# Designing a minibinder for ribosomal protein uL24

The target is large ribosomal subunit protein uL24 from Planctomycetota, possibly one domain of it.

Target sequence: MQKIRKGDKVQLIRGAGRPQTKDEKSKPSGEVLIVHPDKGTCIVSGQNLVWKHKKGTGPDNPGGRTQLEAEVQLSNVLYFDEELGRAEKVGFKEMNGRRVRYLKKSGKVIG

Starting binder: DEELIREFAYLLEEYYNGPDPDYYEREIARVLRRMSRRARRRVYRKYRNLLPEGVMEFFRDFQ

Computed backbone of the complex, before any changes:
Amino acid sequence: MQKIRKGDKVQLIRGAGRPQTKDEKSKPSGEVLIVHPDKGTCIVSGQNLVWKHKKGTGPDNPGGRTQLEAEVQLSNVLYFDEELGRAEKVGFKEMNGRRVRYLKKSGKVIG
Amino acid sequence: DEELIREFAYLLEEYYNGPDPDYYEREIARVLRRMSRRARRRVYRKYRNLLPEGVMEFFRDFQ
């Protein structure tokens, strides 16, 4: 069950953007800009930047190089809670007839 | 089947990317009630663990 949604702060747990130091681990890797459920990926702001060559489509739309965030596998991110200053695994539980997300280690309800 | 599967895909995008996941989870359930077993199997195979928790009952035959 995938728990990451657009707008969540997340931390990478694999790959080149993974935090390495204690200071980096106390900060999110970025914010989720979009989730692609058909691919099982998301775009994280400022992460996995790649250069992409755009083919020109005419005199008014010349080609060139642009820098875009590449997709990140959802399995490679964890929810990051800025108040706690750490990433935690997310679960679901029922509260007052509503299904809410919660942080499994702290027990904090996040919505 | 194809129309319902397309509607499901749209609602799932909104579930993850929209402002009200509870609303879209309910709309997903409404669409799944109208699907044939074959259509639900196709959706299950395509999305797997990306299916919302509140609609997993519609897929128990495939688990």
């Amino acid at each position: 069950m995938q728990k990451i949604r657009k707008g969540d702060k997340v931390q990478l747990i694999r790959g080149a953007g993974r935090p390495q130091t204690k200071d980096e681990k106390s900060k999110p890797s970025g914010e989720v800009l979009i989730v692609h459920p058909d691919k099982g990926t998301c775009i994280v702001s400022g992460q996995n930047l790649v250069w992409k060559h755009k083919k020109g489509t005419g005199p008014d739309n010349p080609g060139g190089r642009t820098q875009l965030e590449a997709e990140v596998q959802l399995s490679n991110v964890l929810y990051f809670d800025e108040e706690l200053g750490r990433a935690e695994k997310v679960g679901f539980k029922e509260m007052n007839g509503r299904r809410v997300r919660y942080l499994k280690k702290s027990g904090k309800v996040i919505g | 089947d194809e129309e319902l599967i397309r509607e499901f895909a749209y609602l799932l995008e909104e579930y993850y990317n929209g402002p009200d996941p509870d609303y879209y989870e309910r709309e997903i359930a409404r669409v799944l009630r109208r699907m044939s077993r074959r259509a639900r199997r196709r959706v299950y195979r395509k999305y797997r663990n990306l299916l919302p928790e509140g609609v997993m009952e519609f897929f128990r035959d495939f688990q």

All structures and binding effects described here are computed, not measured.

## The binder loop and its surroundings

The first candidate changes binder Asn49 to Lys and Leu50 to Thr, and it ranks higher than the start. Both positions lie in the loop after helix 3. Asn49 has a backbone hydrogen bond with target Gln2, whereas Lys only grazes that end of the chain. Thr gives up leucine's contact with target Gln2, but stays against target Pro37 and hydrogen-bonds to its backbone. That bond may explain the gain, though neither change is tested alone. Both carry forward in the running best.

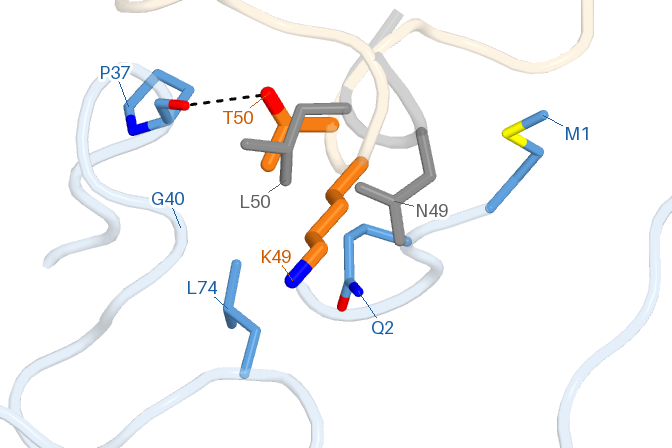
Leu50 to Thr and Asn49 to Lys near target Met1, Gln2 and Pro37, with old side chains gray, new ones orange and target residues blue. Here and below, any dashes link polar atoms that lie close in one sampled model; only those that persist from model to model count as bonds in the text.

Changing binder Pro21 to Asp and Met56 to Ile is strongly disfavored by the calculation. Pro21, in helix 2, rests against target Arg5, and Met56, in helix 4, against target Met1. Aspartate might seem a natural partner for arginine, but no reliable complex emerges to show which change is responsible.

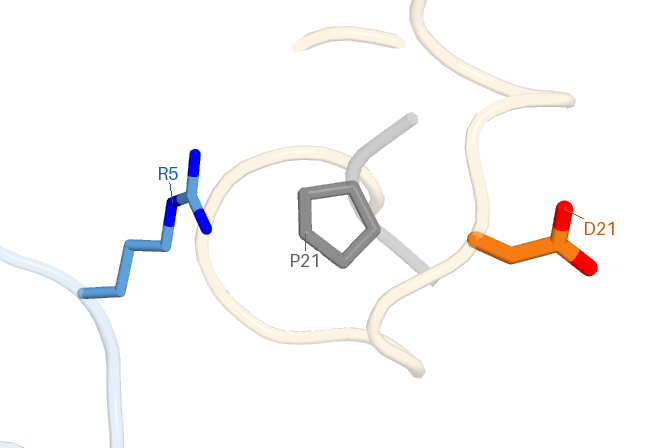
Pro21 to Asp beside target Arg5, with the variant overlaid on the earlier pose.

With binder Tyr16 to Trp and Thr50 to Pro, the candidate ranks far lower, and its placement is uncertain. Tyr16, in helix 1, lies against target Val35 and Pro37 and shares a backbone hydrogen bond with target Lys6. Tryptophan may fit poorly there, while proline cannot donate the hydrogen bond that Thr50 makes.

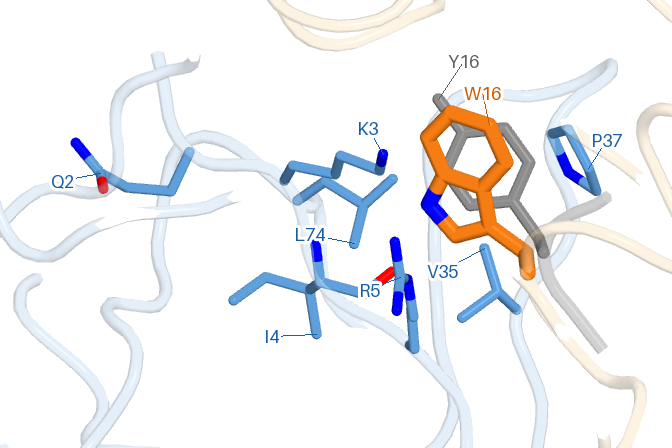
Tyr16 to Trp near target Arg5, Val35 and Pro37.

## Acidic side chains and helix 1

Binder Glu13 to Met, paired with Glu53 to Pro, ranks lower. In helix 1, Met keeps the contact with target Pro37 and removes a negative charge near target Asp38. In the loop, Pro still meets target Phe92 and Arg99, and binder Glu57 gains a salt bridge to the latter. These contacts do not explain the decline.

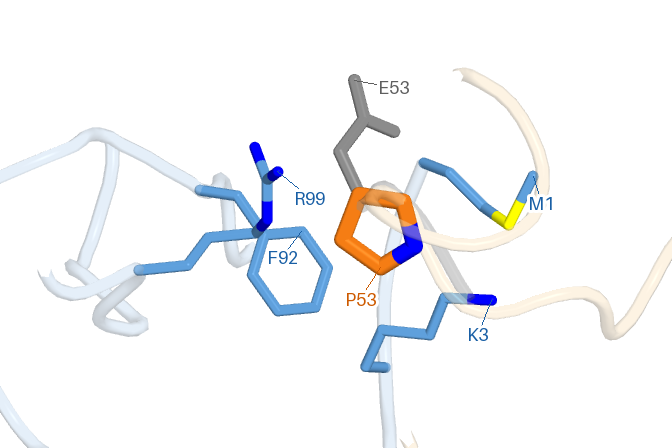
Glu53 to Pro near target Phe92 and Arg99.

The next candidate takes binder Glu13 to Ser and Asp22 to Phe. It ranks about level with the running best, which is retained. Serine removes the like-charge pairing with target Asp38 but hardly reaches target Pro37. Phenylalanine lies against target Arg98 in place of a salt bridge, and binder Glu53 loses touch with target Arg99. Gains and losses may cancel.

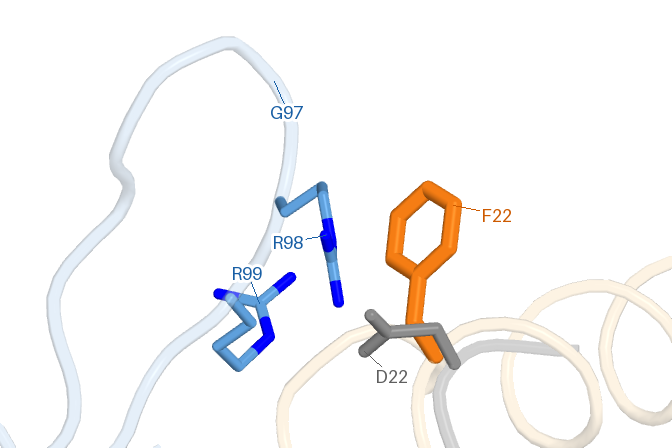
Asp22 to Phe beside target Arg98.

The calculation strongly disfavors binder Tyr16 to His with Tyr47 to Ile, and finds no dependable arrangement. Both tyrosines touch target Pro37, and Tyr47, from helix 3, also meets target Asp38. Aromatic rings pack well against proline, so shrinking both side chains plausibly removes useful surface.

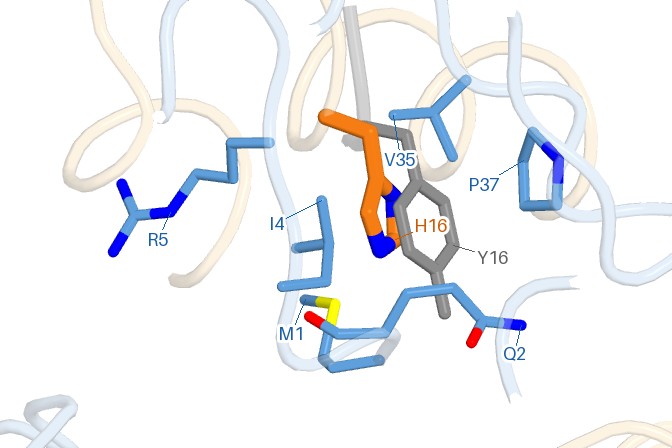
Tyr16 to His near target Val35 and Pro37.

Binder Asn17 to Asp and Lys49 to Glu together rank much lower, without a trustworthy pose. Asn17, in helix 1, touches target Lys6, Ile34 and Val35 and hydrogen-bonds to the backbone of the last. Aspartate has a similar shape but lacks the amide donor, a possible cause. Lys49 has little contact to lose, though its charge reversal could matter.

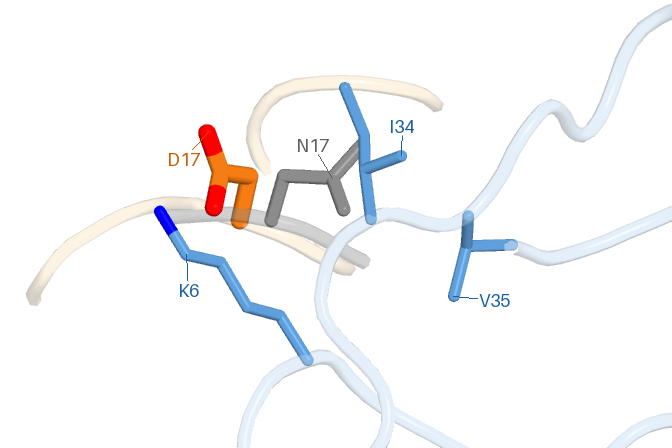
Asn17 to Asp near target Lys6, Ile34 and Val35, with the variant overlaid on the earlier pose.

A candidate combining binder Asn17 to Gly with Gly54 to Ala also falls far below the running best and cannot be placed reliably. Glycine removes the side chain that meets target Val35, and it tends to destabilize helices. Alanine adds a methyl group in the loop, where Gly54 just brushes target Arg99. Either could contribute.

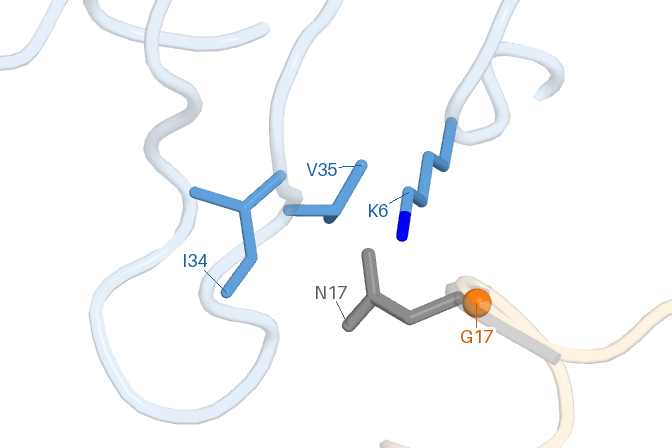
Asn17 to Gly near target Lys6, Ile34 and Val35, with the variant overlaid on the earlier pose.

## Around binder positions 53 and 54

Changing binder Pro21 to Gln and Gly54 to Glu ranks far lower. Gln keeps the contact with target Arg5 and adds a hydrogen bond, while Glu only skims target Met1 and Phe92. However, the binder settles differently: Thr50 slides from target Pro37 to Lys39, Glu53 leaves target Phe92, and Glu25 loses its salt bridge to target Arg99. These losses appear to outweigh the new bond.

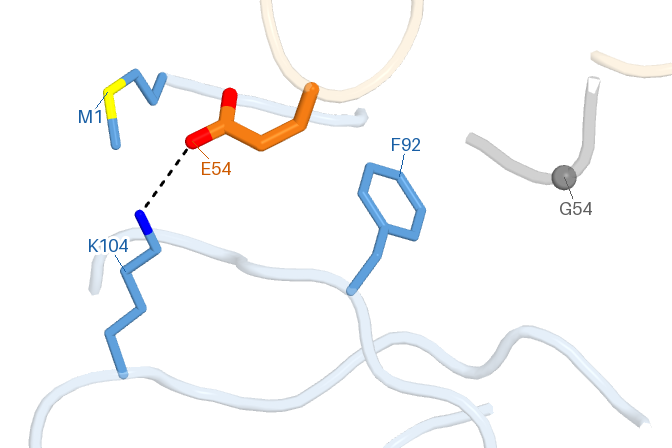
Gly54 to Glu near target Met1 and Phe92, with the old binder overlaid on the new pose.

Binder Glu53 to Ala with Gly54 to Ile is heavily disfavored. Position 53 trades target Phe92 and Arg99 for Met1, and Ile takes over the contact with Phe92. The binder moves, and its Thr50 again leaves target Pro37 for Lys39. New contacts from binder Leu51 to target Pro37 and binder Glu57 to target Arg99 do not compensate. A side chain at position 54 may disturb how the loop sits.

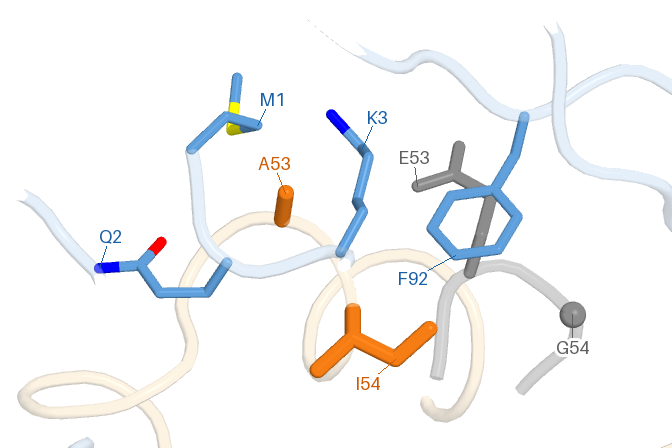
Glu53 to Ala and Gly54 to Ile near target Met1 and Phe92, with the old binder overlaid on the new pose.

Binder Lys49 to Val and Glu53 to Asp leave the ranking essentially unchanged, so neither is adopted. Val restores the backbone hydrogen bond with target Gln2. Asp keeps both the negative charge and the contacts with target Phe92 and Arg99, and also reaches target Met1. Both positions seem to allow some variation.

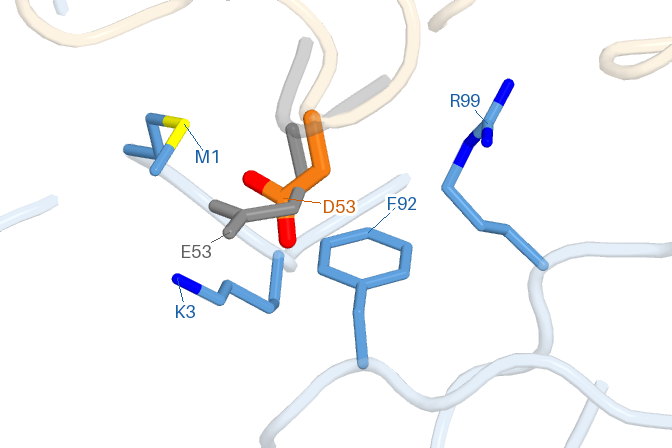
Glu53 to Asp near target Met1, Phe92 and Arg99.

The pairing of binder Glu13 to Arg and Gly54 to Ala ranks lower. Arg still touches target Pro37 but forms no salt bridge with nearby Asp38. Ala makes only faint contact with target Gln2 and Phe92. Meanwhile, binder Thr50 slips from target Pro37 toward Asp38 and Lys39, and binder Glu53 loses target Phe92 and Arg99. Even a methyl group at position 54 may unsettle the loop.

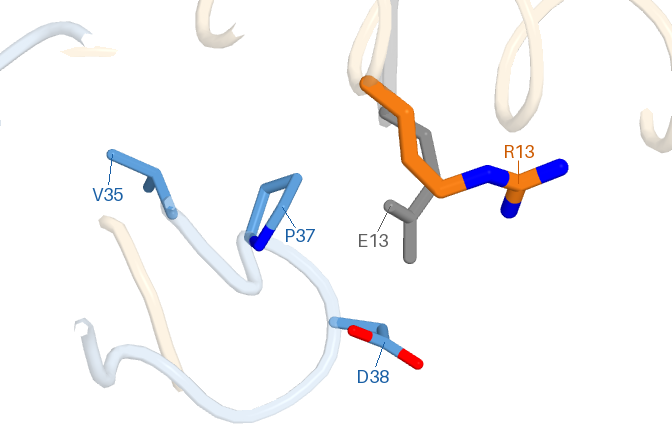
Glu13 to Arg beside target Pro37 and Asp38.

When binder Thr50 changes to Phe and Glu53 to Asp, the candidate ranks much lower. The ring lies against target Asp38, Lys39 and Gly40, giving up both the packing and the hydrogen bond at Pro37. Asp53 leaves target Phe92 and Arg99 for a backbone hydrogen bond with Met1. Because Asp53 is tolerated alongside Val49, the bulky Phe is the likelier cause.

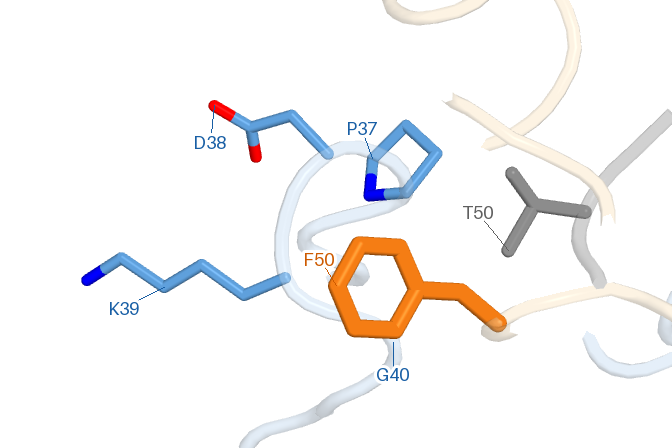
Thr50 to Phe beside target Pro37 through Gly40, with the old binder overlaid on the new pose.

## Helix 2 and the loop facing target arginines

Binder Pro21 to Glu with Glu25 to Lys is strongly disfavored, and the complex is poorly defined. Position 21 swaps a nonpolar ring for a charge beside target Arg5. Lys25 replaces the salt-bridge partner of target Arg99 with a positive group, which probably repels it.

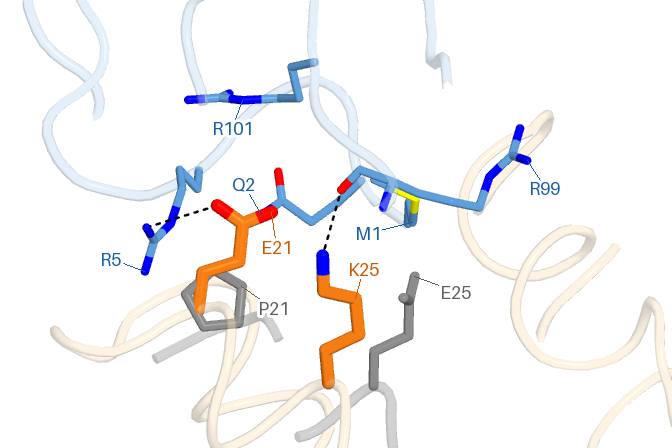
Pro21 to Glu and Glu25 to Lys near target Arg5, Arg99 and Arg101.

Taking binder Glu53 to Asp and Gly54 to Tyr drops the ranking sharply. The binder reorients, with Asp53 leaving target Phe92 and Arg99 to pair with Lys3, and Tyr54 lying against target Met1 and Gln2. Binder Tyr15 loses its hydrogen bond to target Arg5, and binder Thr50 its packing against target Pro37. Again, bulk at position 54 is the more likely cause.

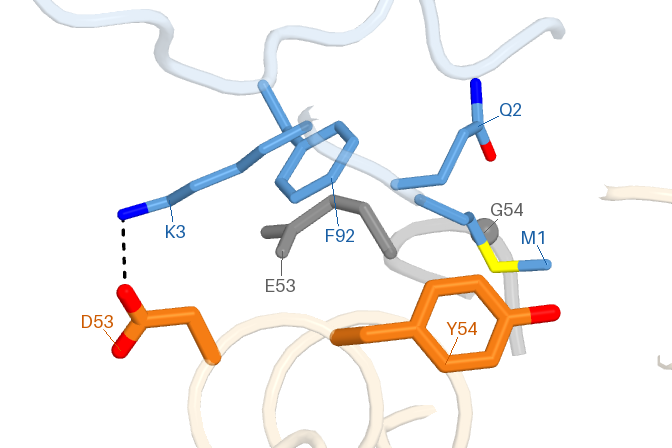
Gly54 to Tyr and Glu53 to Asp near target Met1, Gln2 and Lys3, with the old binder overlaid on the new pose.

Binder Glu13 to Leu with Pro21 to Met is favored by the calculation. Leu keeps the contact with target Pro37 without placing a like charge near Asp38. Where proline meets only target Arg5, the long, flexible methionine also reaches Phe92, Arg99, Val100 and Arg101. The backbones of binder Tyr15 and Gly18 now hydrogen-bond to target Arg5, replacing Tyr15's earlier bond. Binder Asp20 gains a salt bridge to target Arg98, although binder Glu53 loses target Arg99. Methionine's wider reach is a plausible explanation, but the changes are not separated. Both enter the running best.

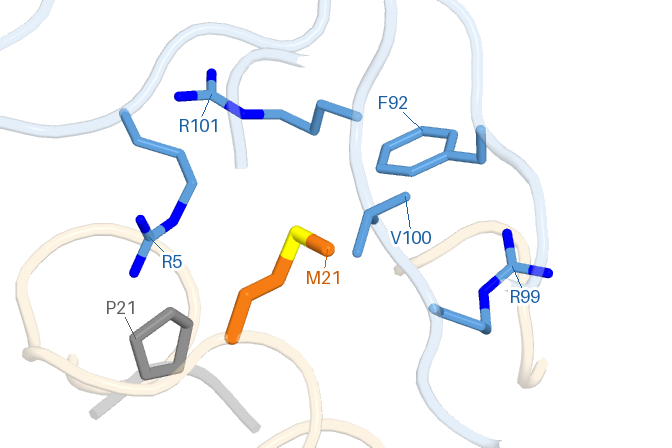
Pro21 to Met among target Arg5, Phe92, Arg99, Val100 and Arg101.

Changing binder Asp22 to Gly and Thr50 to His ranks far lower, with no convincing placement. In the running best, Asp22 forms a salt bridge with target Arg98 and hydrogen-bonds to the backbone of target Arg99. Glycine has no side chain for such contacts, and histidine may be too large to sit against target Pro37 as threonine does.

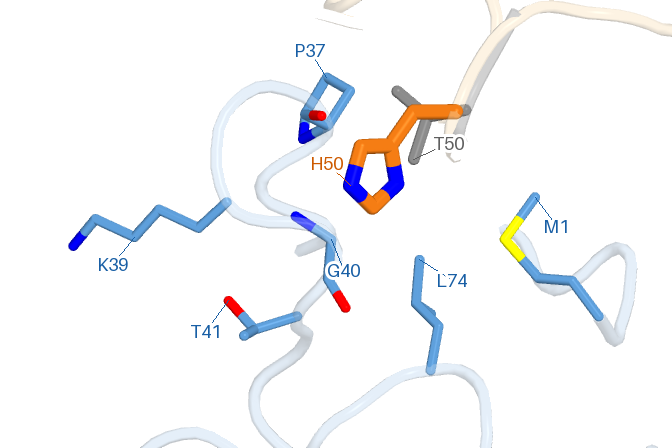
Thr50 to His near target Pro37, Lys39 and Gly40, with the variant overlaid on the earlier pose.

## The complete interface

The best design overall carries Leu13, Met21, Lys49 and Thr50. It ranks far higher than the start, and its interface is predicted with confidence.

Final binder: DEELIREFAYLLLEYYNGPDMDYYEREIARVLRRMSRRARRRVYRKYRKTLPEGVMEFFRDFQ

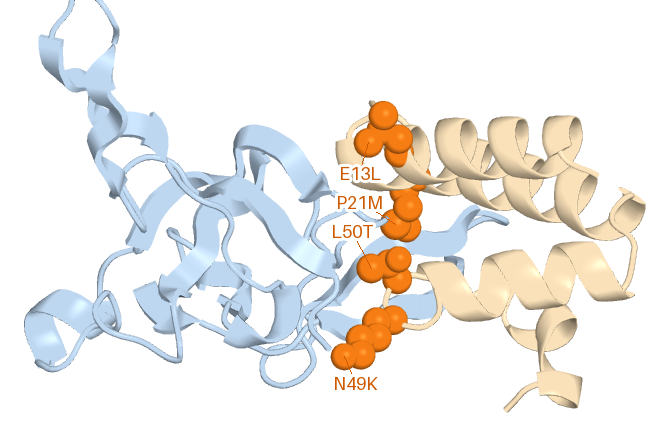
The final complex, with the target pale blue, the binder pale orange and side chains that differ from the start as orange spheres.

## What this target wants

Because the changes come in pairs, preferences at single positions are inferences. Around target Pro37, the predictions favor nonpolar and aromatic cover from binder Leu12, Leu13, Tyr16 and Tyr47, with a small hydrogen-bonding threonine at position 50. Beside these, they favor the amide of binder Asn17 at the backbone of target Val35.

At target Arg5, Phe92 and Arg99 through Arg101, they favor a long nonpolar side chain, methionine, at binder position 21. Acidic binder residues 20, 22 and 25 complement target Arg98 and Arg99, although Phe22 is tolerated in one pairing. Binder position 49 accepts Lys or Val, and position 53 can be Glu or Asp.

The predictions argue against replacing binder Gly54, Tyr16 or Asn17, and against Asp, Glu or Gln at position 21, a positive charge at 25, or a ring at 50. New contacts do not pay off in candidates where binder position 50 loses its seat against target Pro37.